# Minibinder variants against an antitoxin SocA-like Panacea domain

Target, an antitoxin SocA-like Panacea domain-containing protein from Actinomycetota (possibly one domain of it): MKSIQVANAFILRHGSDIDITNLVLNKLVYFAQVESLRETGKPLFEDKIEAWPYGPVEKNVYFAFQKYGRNRIPKPEGEVTKDERTLSVVDRTARKYGFLTAFDLVGFSHRKNSAWKNVYREGENVEITNDAILASDDGLTFPKNTLASSLDEVNAKWRNTFRILRNA

Starting minibinder, 67 residues: MTDEEIRDFAREFAKKVLKKEGFKKISDKLFDSPANDLFEALKKKFKKNPELAEITFDLFSKGGYIP

In silico complex, binder last:
Amino acid sequence: MKSIQVANAFILRHGSDIDITNLVLNKLVYFAQVESLRETGKPLFEDKIEAWPYGPVEKNVYFAFQKYGRNRIPKPEGEVTKDERTLSVVDRTARKYGFLTAFDLVGFSHRKNSAWKNVYREGENVEITNDAILASDDGLTFPKNTLASSLDEVNAKWRNTFRILRNA
Amino acid sequence: MTDEEIRDFAREFAKKVLKKEGFKKISDKLFDSPANDLFEALKKKFKKNPELAEITFDLFSKGGYIP
Repeated sequence: MKSIQVANAFILRHGSDIDITNLVLNKLVYFAQVESLRETGKPLFEDKIEAWPYGPVEKNVYFAFQKYGRNRIPKPEGEVTKDERTLSVVDRTARKYGFLTAFDLVGFSHRKNSAWKNVYREGENVEITNDAILASDDGLTFPKNTLASSLDEVNAKWRNTFRILRNA
Repeated sequence: MTDEEIRDFAREFAKKVLKKEGFKKISDKLFDSPANDLFEALKKKFKKNPELAEITFDLFSKGGYIP
């Protein structure tokens, strides 16, 4: 499986519910690989993942969607996988990570004992190998005390006010 | 991150979420209380995790959601 086919599946299946930018997409693709490695011991795709300043990146995915800059990606770029196991991993990954803000995803990828944190070297694009992922806490711990949770709390407190203002 | 920087982030972040939900004609005064609540919550989180604060502000200063 190619990483771009996984990326396209995220956009097609979850692009209406998740604000998928290139940054968010690369983190979702990374965590899909983590999910596959934790579930079966086998990677979802064979493309190399690298440690960039803002977290894990698969460069083919990054360059395929670079043209959208910081904007939401509106559509897939090429082939979308039809493999049911791969789609199941994509959907599960979206459920676990898809409601996090871009800031949460980047922050979580930089945490102590993440694969990125264990290998990252400034000025280099070091490979995050499958062994590095399995030696880390990735896929074994999940974000807590997130920016997304703070937004949820404020939204819940002000729900009636926001509803009234939306309808005014 | 200074309190002012966190407050600016909280206001812009709240506006972006609310604009996505269709709030296009809302007075800034109506956002003051929700934005202040978000500011207080974020201030607490950033004090507990300075690395998250640094990354968040770096991303925000570059126009939000950079590649």

The site was largely helical. Binder helices 1 and 2, with the loop between them, lay along target residues L147 to R166. Binder helix 3 and the tail covered a neighboring patch around target Y54, F103 and V106. All structures and binding outcomes here were computed, not measured. Each mutant was made from and compared with the working design, the best one up to that point.

## Helix 2 and the end of helix 3

The first edit was D37→E, at an aspartate that formed a salt bridge with target K157 and a hydrogen bond with target W158. The variant was predicted to bind about equally well. Glutamate kept both bonds and also rested against W158, suggesting that either length of acid could serve. D37 stayed.

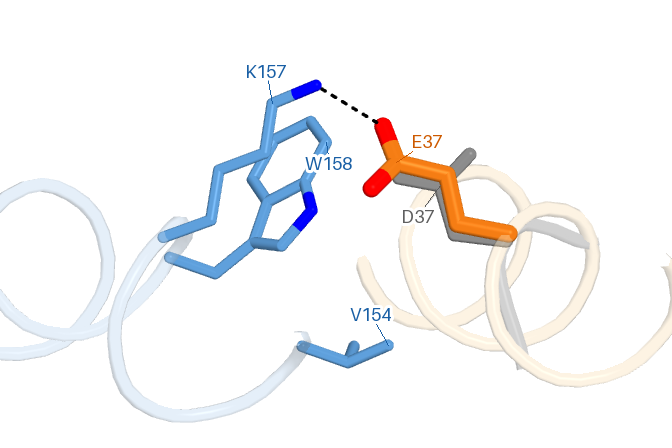
D37→E, with the old side chain in gray, the new one in orange, and target V154, K157 and W158 in blue. Dashes in these pictures mark polar contacts in a single prediction; the discussion ignores those that don't recur across predictions.

L38→Y/A41→L replaced a leucine lying against target S150, L151 and V154, and an alanine that grazed S150. As I read the prediction, the pair was a non-event for binding, and it was set aside. Neither new side chain could be placed reliably, so the contacts offered no explanation.

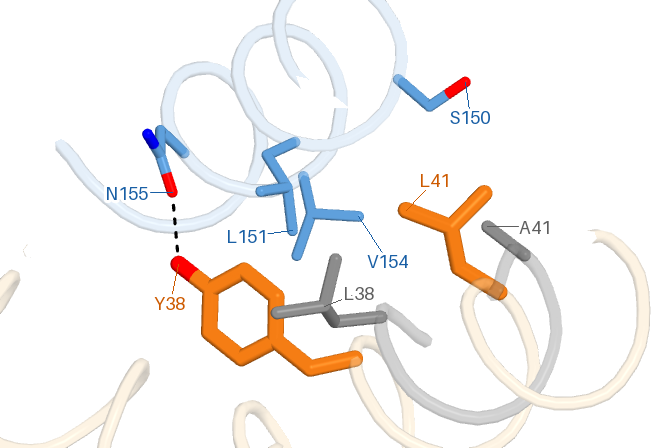
L38→Y/A41→L with target S150, L151, V154 and N155.

K62→D changed a lysine that hydrogen-bonded to target Y54 and, through its backbone, to target R70. The modelled interface bound much as before. Aspartate still touched Y54, but both bonds went, as did one from binder D58 to Y54. These bonds may have contributed little overall, as is common where water competes. K62 stayed.

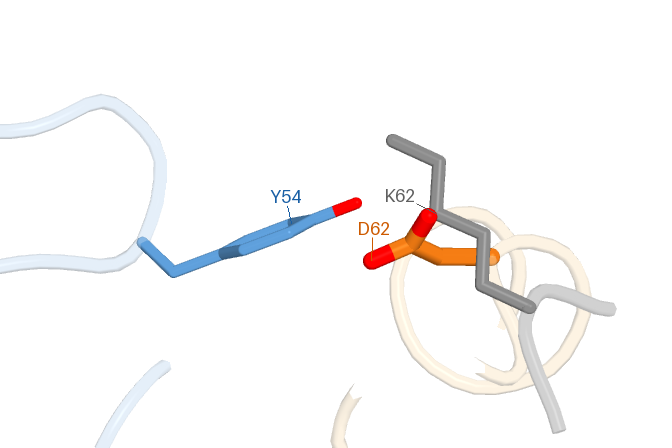
K62→D beside target Y54.

## Around target F162 and L165

F23→R/T56→G altered a loop phenylalanine resting on target F162, L165 and R166, and a helix 3 threonine touching target F103. The pair was a predicted loss for binding and was dropped. The placement of both new residues was uncertain. A charge on a hydrophobic patch or a flexible glycine within a helix could each have been costly, but the two were not separated.

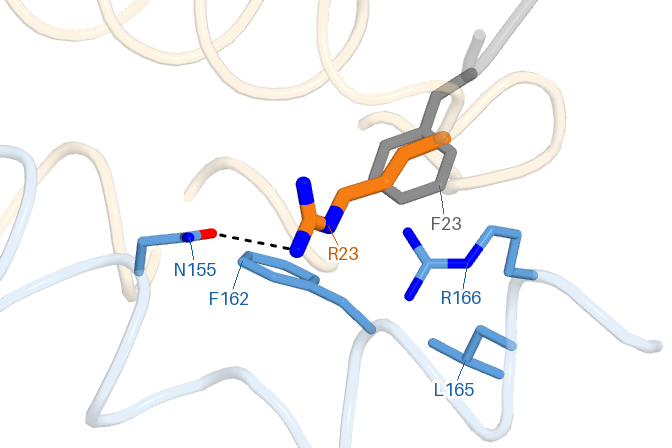
F23→R with target N155, F162, L165 and R166.

L18→V shortened a helix 1 side chain that met target F162. This variant was expected to bind about equally well. Valine still reached F162, which probably sufficed, and binder F9 and F60 picked up target L147 and F103, respectively. L18 was retained.

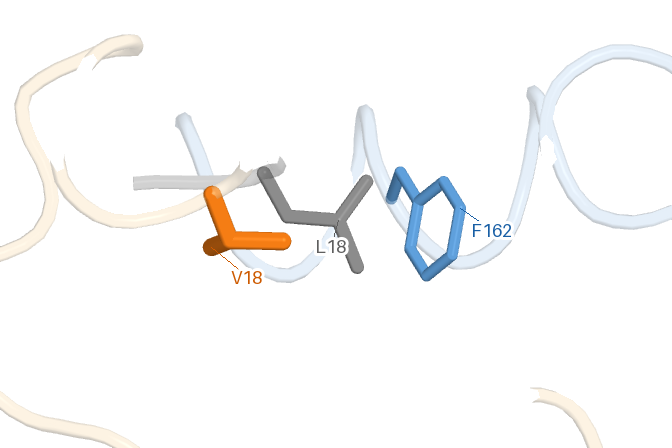
L18→V beside target F162.

F23→I/I66→S changed the loop phenylalanine on target F162, L165 and R166, along with a tail isoleucine on target Y54. I read the computed result as a gain for binding, and the mutant became the working design. Binder I23 held F162 and L165, while S66 only brushed target D19 and A102. Elsewhere, binder K45 gained a hydrogen bond to target S149 and binder L52 reached target L147, although binder K62 lost its bond to target R70. Isoleucine plausibly suited the hydrophobic patch, but neither edit could be credited alone.

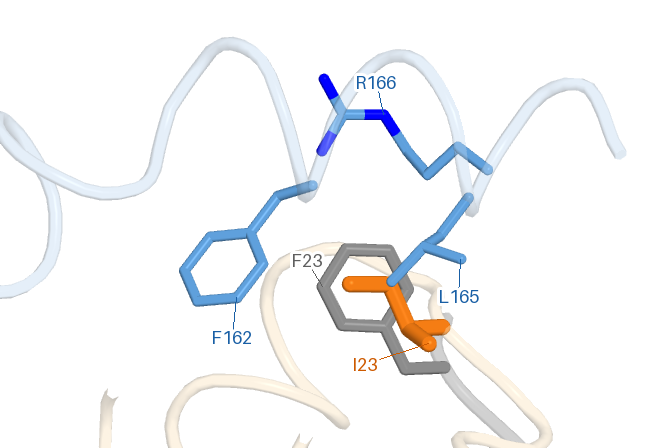
F23→I with target F162, L165 and R166.

## Helix 2 along target N145 to F162, and the tail

K45→Y replaced a helix 2 lysine that lay against target N145 and T146 and hydrogen-bonded to target S149 and S150. The predicted interface bound about the same, and K45 stayed. Tyrosine gave up those bonds and settled on target T146 and L147, with several contacts rearranging elsewhere. New packing may have offset the polar losses in this background.

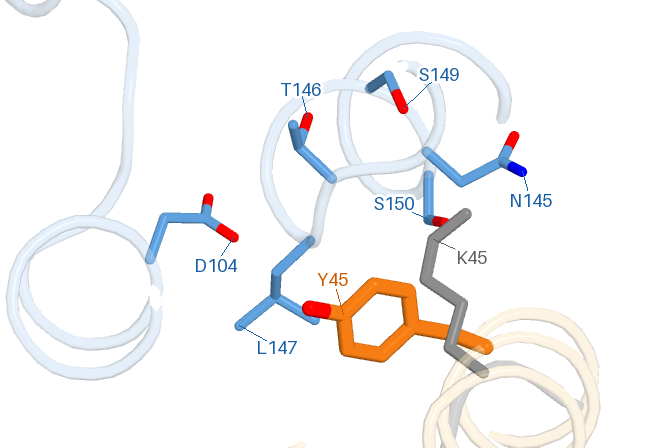
K45→Y with target N145, T146, L147, S149 and S150.

P34→Y changed a helix 2 proline that sat against target W158 and F162. The edit was a large predicted gain for binding and entered the working design. Tyrosine kept both aromatic partners, added target V154 and hydrogen-bonded to target N155. Binder L30 also reached W158, though a few other helix 2 contacts lapsed. The ring likely filled space that proline had left open, while the hydroxyl could satisfy a polar neighbor.

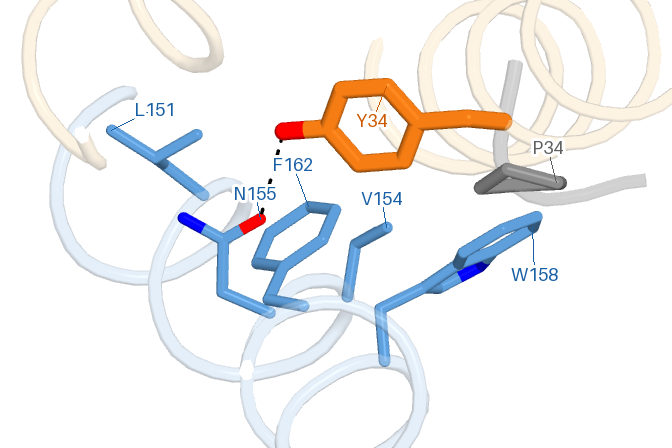
P34→Y among target L151, V154, N155, W158 and F162.

F9→T/S66→V replaced a helix 1 phenylalanine on target F103 and L147, and a tail serine with no consistent partner. The variant was computed to bind about equally well and was not kept. The binder shifted on the target: T9 made no lasting contact, and V66 met target Y54. A gain at the tail might have balanced a loss on helix 1, but the shift blurred that reading.

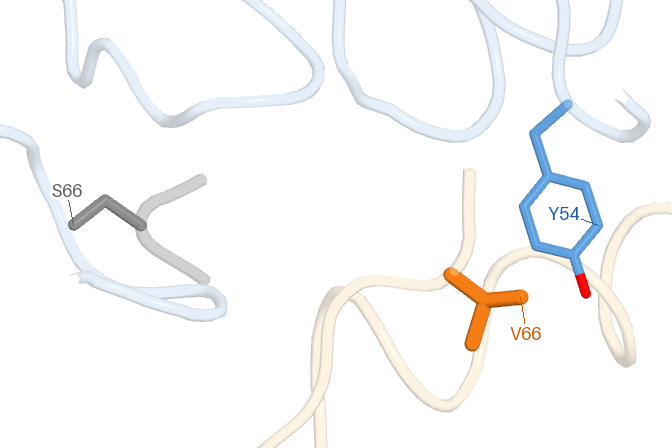
S66→V beside target Y54, with the old binder laid onto the new pose.

## Around target N145 and L147

L42→F enlarged a helix 2 residue that by then only skimmed target L147. To my eye, the prediction showed a gain for binding, and F42 was carried forward. Phenylalanine lay against both L147 and target S150, so its greater reach probably closed a gap between the helices.

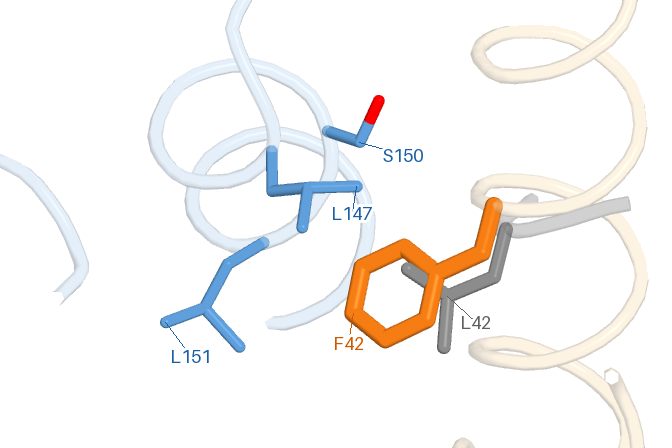
L42→F with target L147, S150 and L151.

N49→L changed a loop asparagine in marginal contact with target N145. For this mutant, the modelled interface bound no differently to speak of. Leucine leaned on N145, and binder K45 gained hydrogen bonds to N145 and the target T146 backbone, while binder L52 left target L147. These small changes apparently cancelled, and N49 stayed.

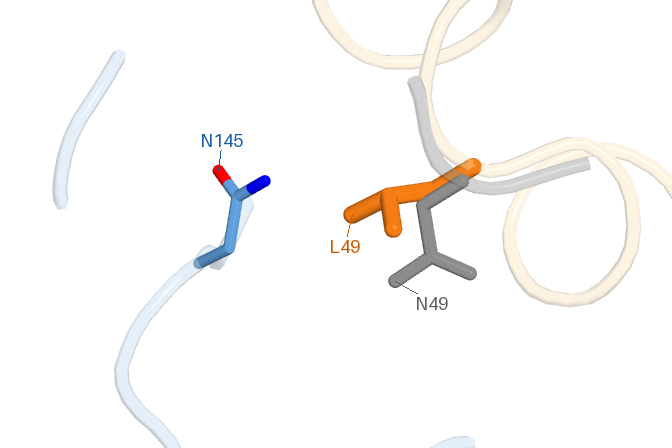
N49→L beside target N145.

K45→Y was then made in the design carrying Y34 and F42, where the lysine touched target N145 and T146 and hydrogen-bonded to target S149. It was a large predicted loss for binding and was dropped. Tyrosine again lay on target T146 and L147, but binder Y34 lost its bond to target N155, and binder F9 and F13 lost target L147 and T101, respectively. Since the same edit had been neutral earlier, I inferred that the more closely packed interface could no longer fit another ring without disturbing other contacts.

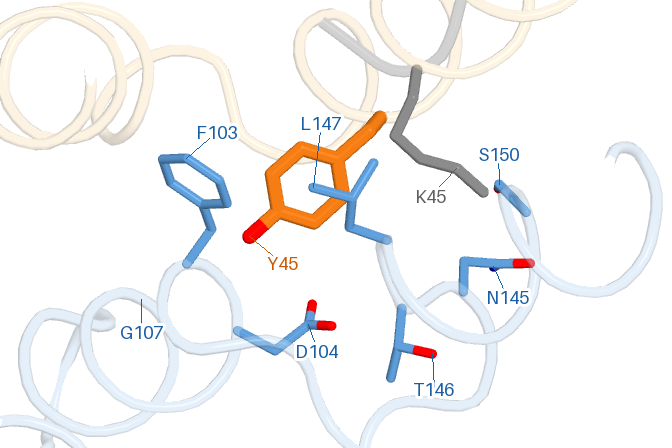
K45→Y with target F103, D104, N145, T146, L147 and S150.

## Target W158 to R166, and the F103 patch

Y34→W replaced the tyrosine that touched target V154, W158 and F162 and bonded to target N155. The variant was predicted to bind worse, so Y34 stayed. Tryptophan kept the two aromatic partners but lost V154 and N155, leaving the same partners proline had. Tyrosine's shape and hydroxyl therefore seemed to matter more than ring size.

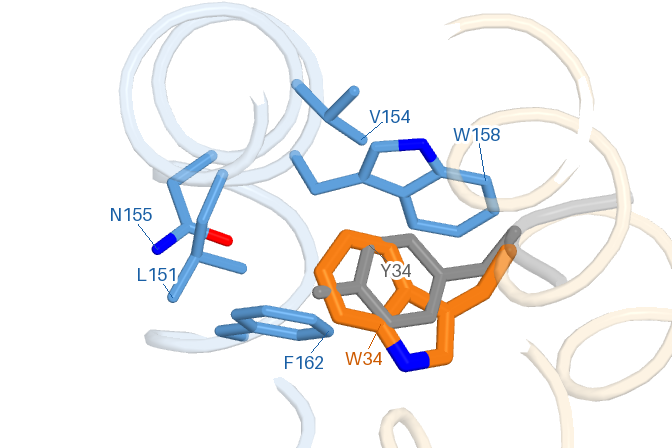
Y34→W among target L151, V154, N155, W158 and F162.

I26→T changed a loop isoleucine resting on target L165. I took the computed result as a non-event for binding, and I26 remained. Threonine scarcely reached L165, suggesting a dispensable contact, perhaps because binder I23 and L30 also covered that leucine.

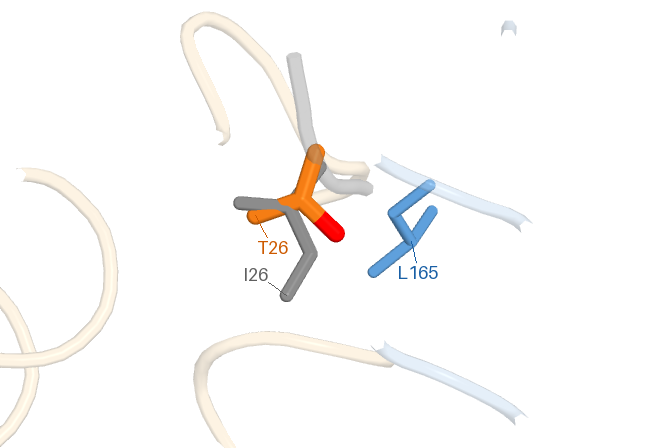
I26→T beside target L165.

F9→W/L59→F enlarged two residues facing target F103. Binder F9 also touched target L147, and binder L59, on helix 3, touched target L23 and Y54. The modelled interface bound far worse, and the pair was dropped. W9 kept the same partners and F59 added target A102 and V106, while binder L52 lost L147. The contacts alone did not explain so large a loss. Crowding around F103 was possible, from either edit or both.

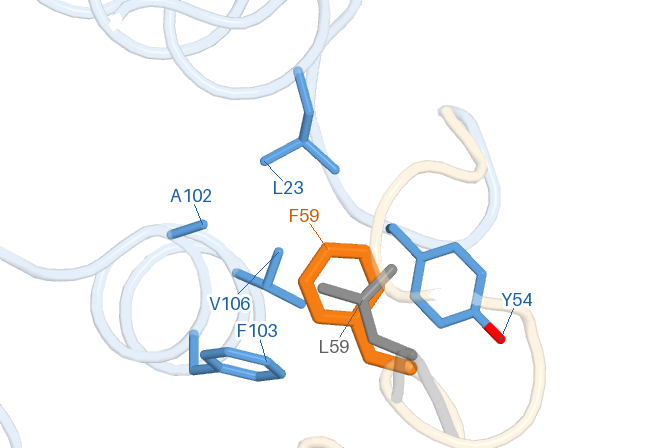
L59→F with target L23, Y54, A102, F103 and V106.

E21→W/K25→M replaced a helix 1 glutamate and a loop lysine. The glutamate touched target F162 and held target R166 by a salt bridge and a backbone hydrogen bond, while the lysine grazed target L165. The pair was predicted to be binding-neutral and was not kept. W21 lay against F162 and R166, M25 remained peripheral, and binder G63 lost its backbone bond to target R70. Ring packing may have stood in for the charge pair.

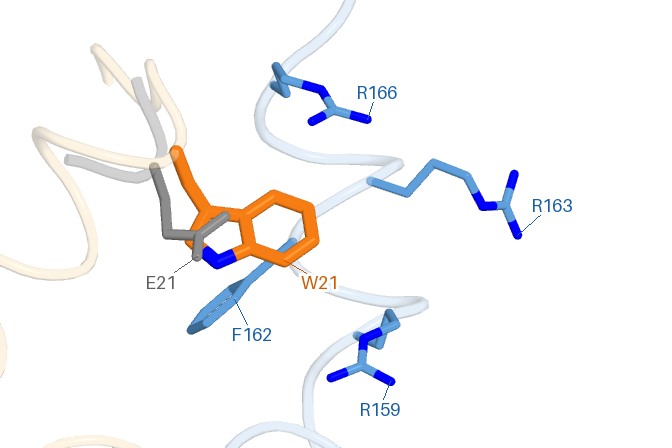
E21→W with target R159, F162, R163 and R166.

## The whole interface

The best design carried F23→I/P34→Y/L42→F/I66→S. It was predicted to bind far better than the start, with a confidently modelled interface.

Final sequence: MTDEEIRDFAREFAKKVLKKEGIKKISDKLFDSYANDLFEAFKKKFKKNPELAEITFDLFSKGGYSP

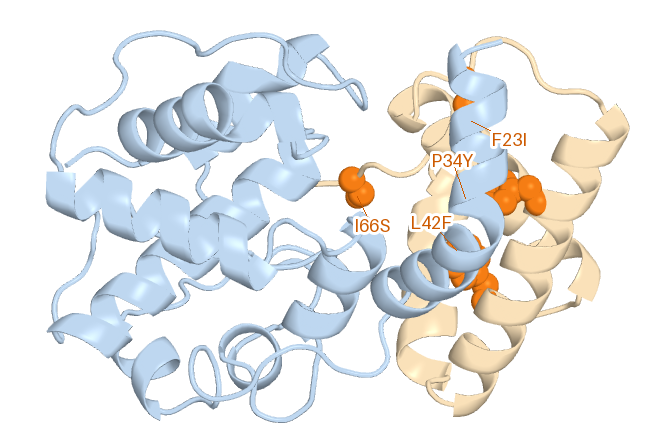
The final complex, with the target in pale blue, the binder in pale orange and the side chains that differ from the start as orange spheres.

The predictions favored fitted hydrophobic packing along target L147 to L165. The clearest preferences were on binder helix 2: tyrosine at 34, meeting target V154, W158 and F162 while bonding to N155, and phenylalanine at 42, against target L147 and S150. Once both were present, binder position 45 strongly favored lysine over tyrosine. A hydrophobic side chain at binder 23 appeared to suit target F162 and L165, and binder F9, T56 and L59 covered target F103, though the evidence at these positions came only from paired edits. Binder positions 18, 26, 37, 49 and 62 tolerated the substitutions tried.

The predictions argued against tryptophan at binder 34, an added ring at 45 alongside Y34 and F42, enlarging 9 and 59 together, and combining arginine at 23 with glycine at 56. They favored extra bulk where a gap seemed to remain, and otherwise preserving the packing already in place.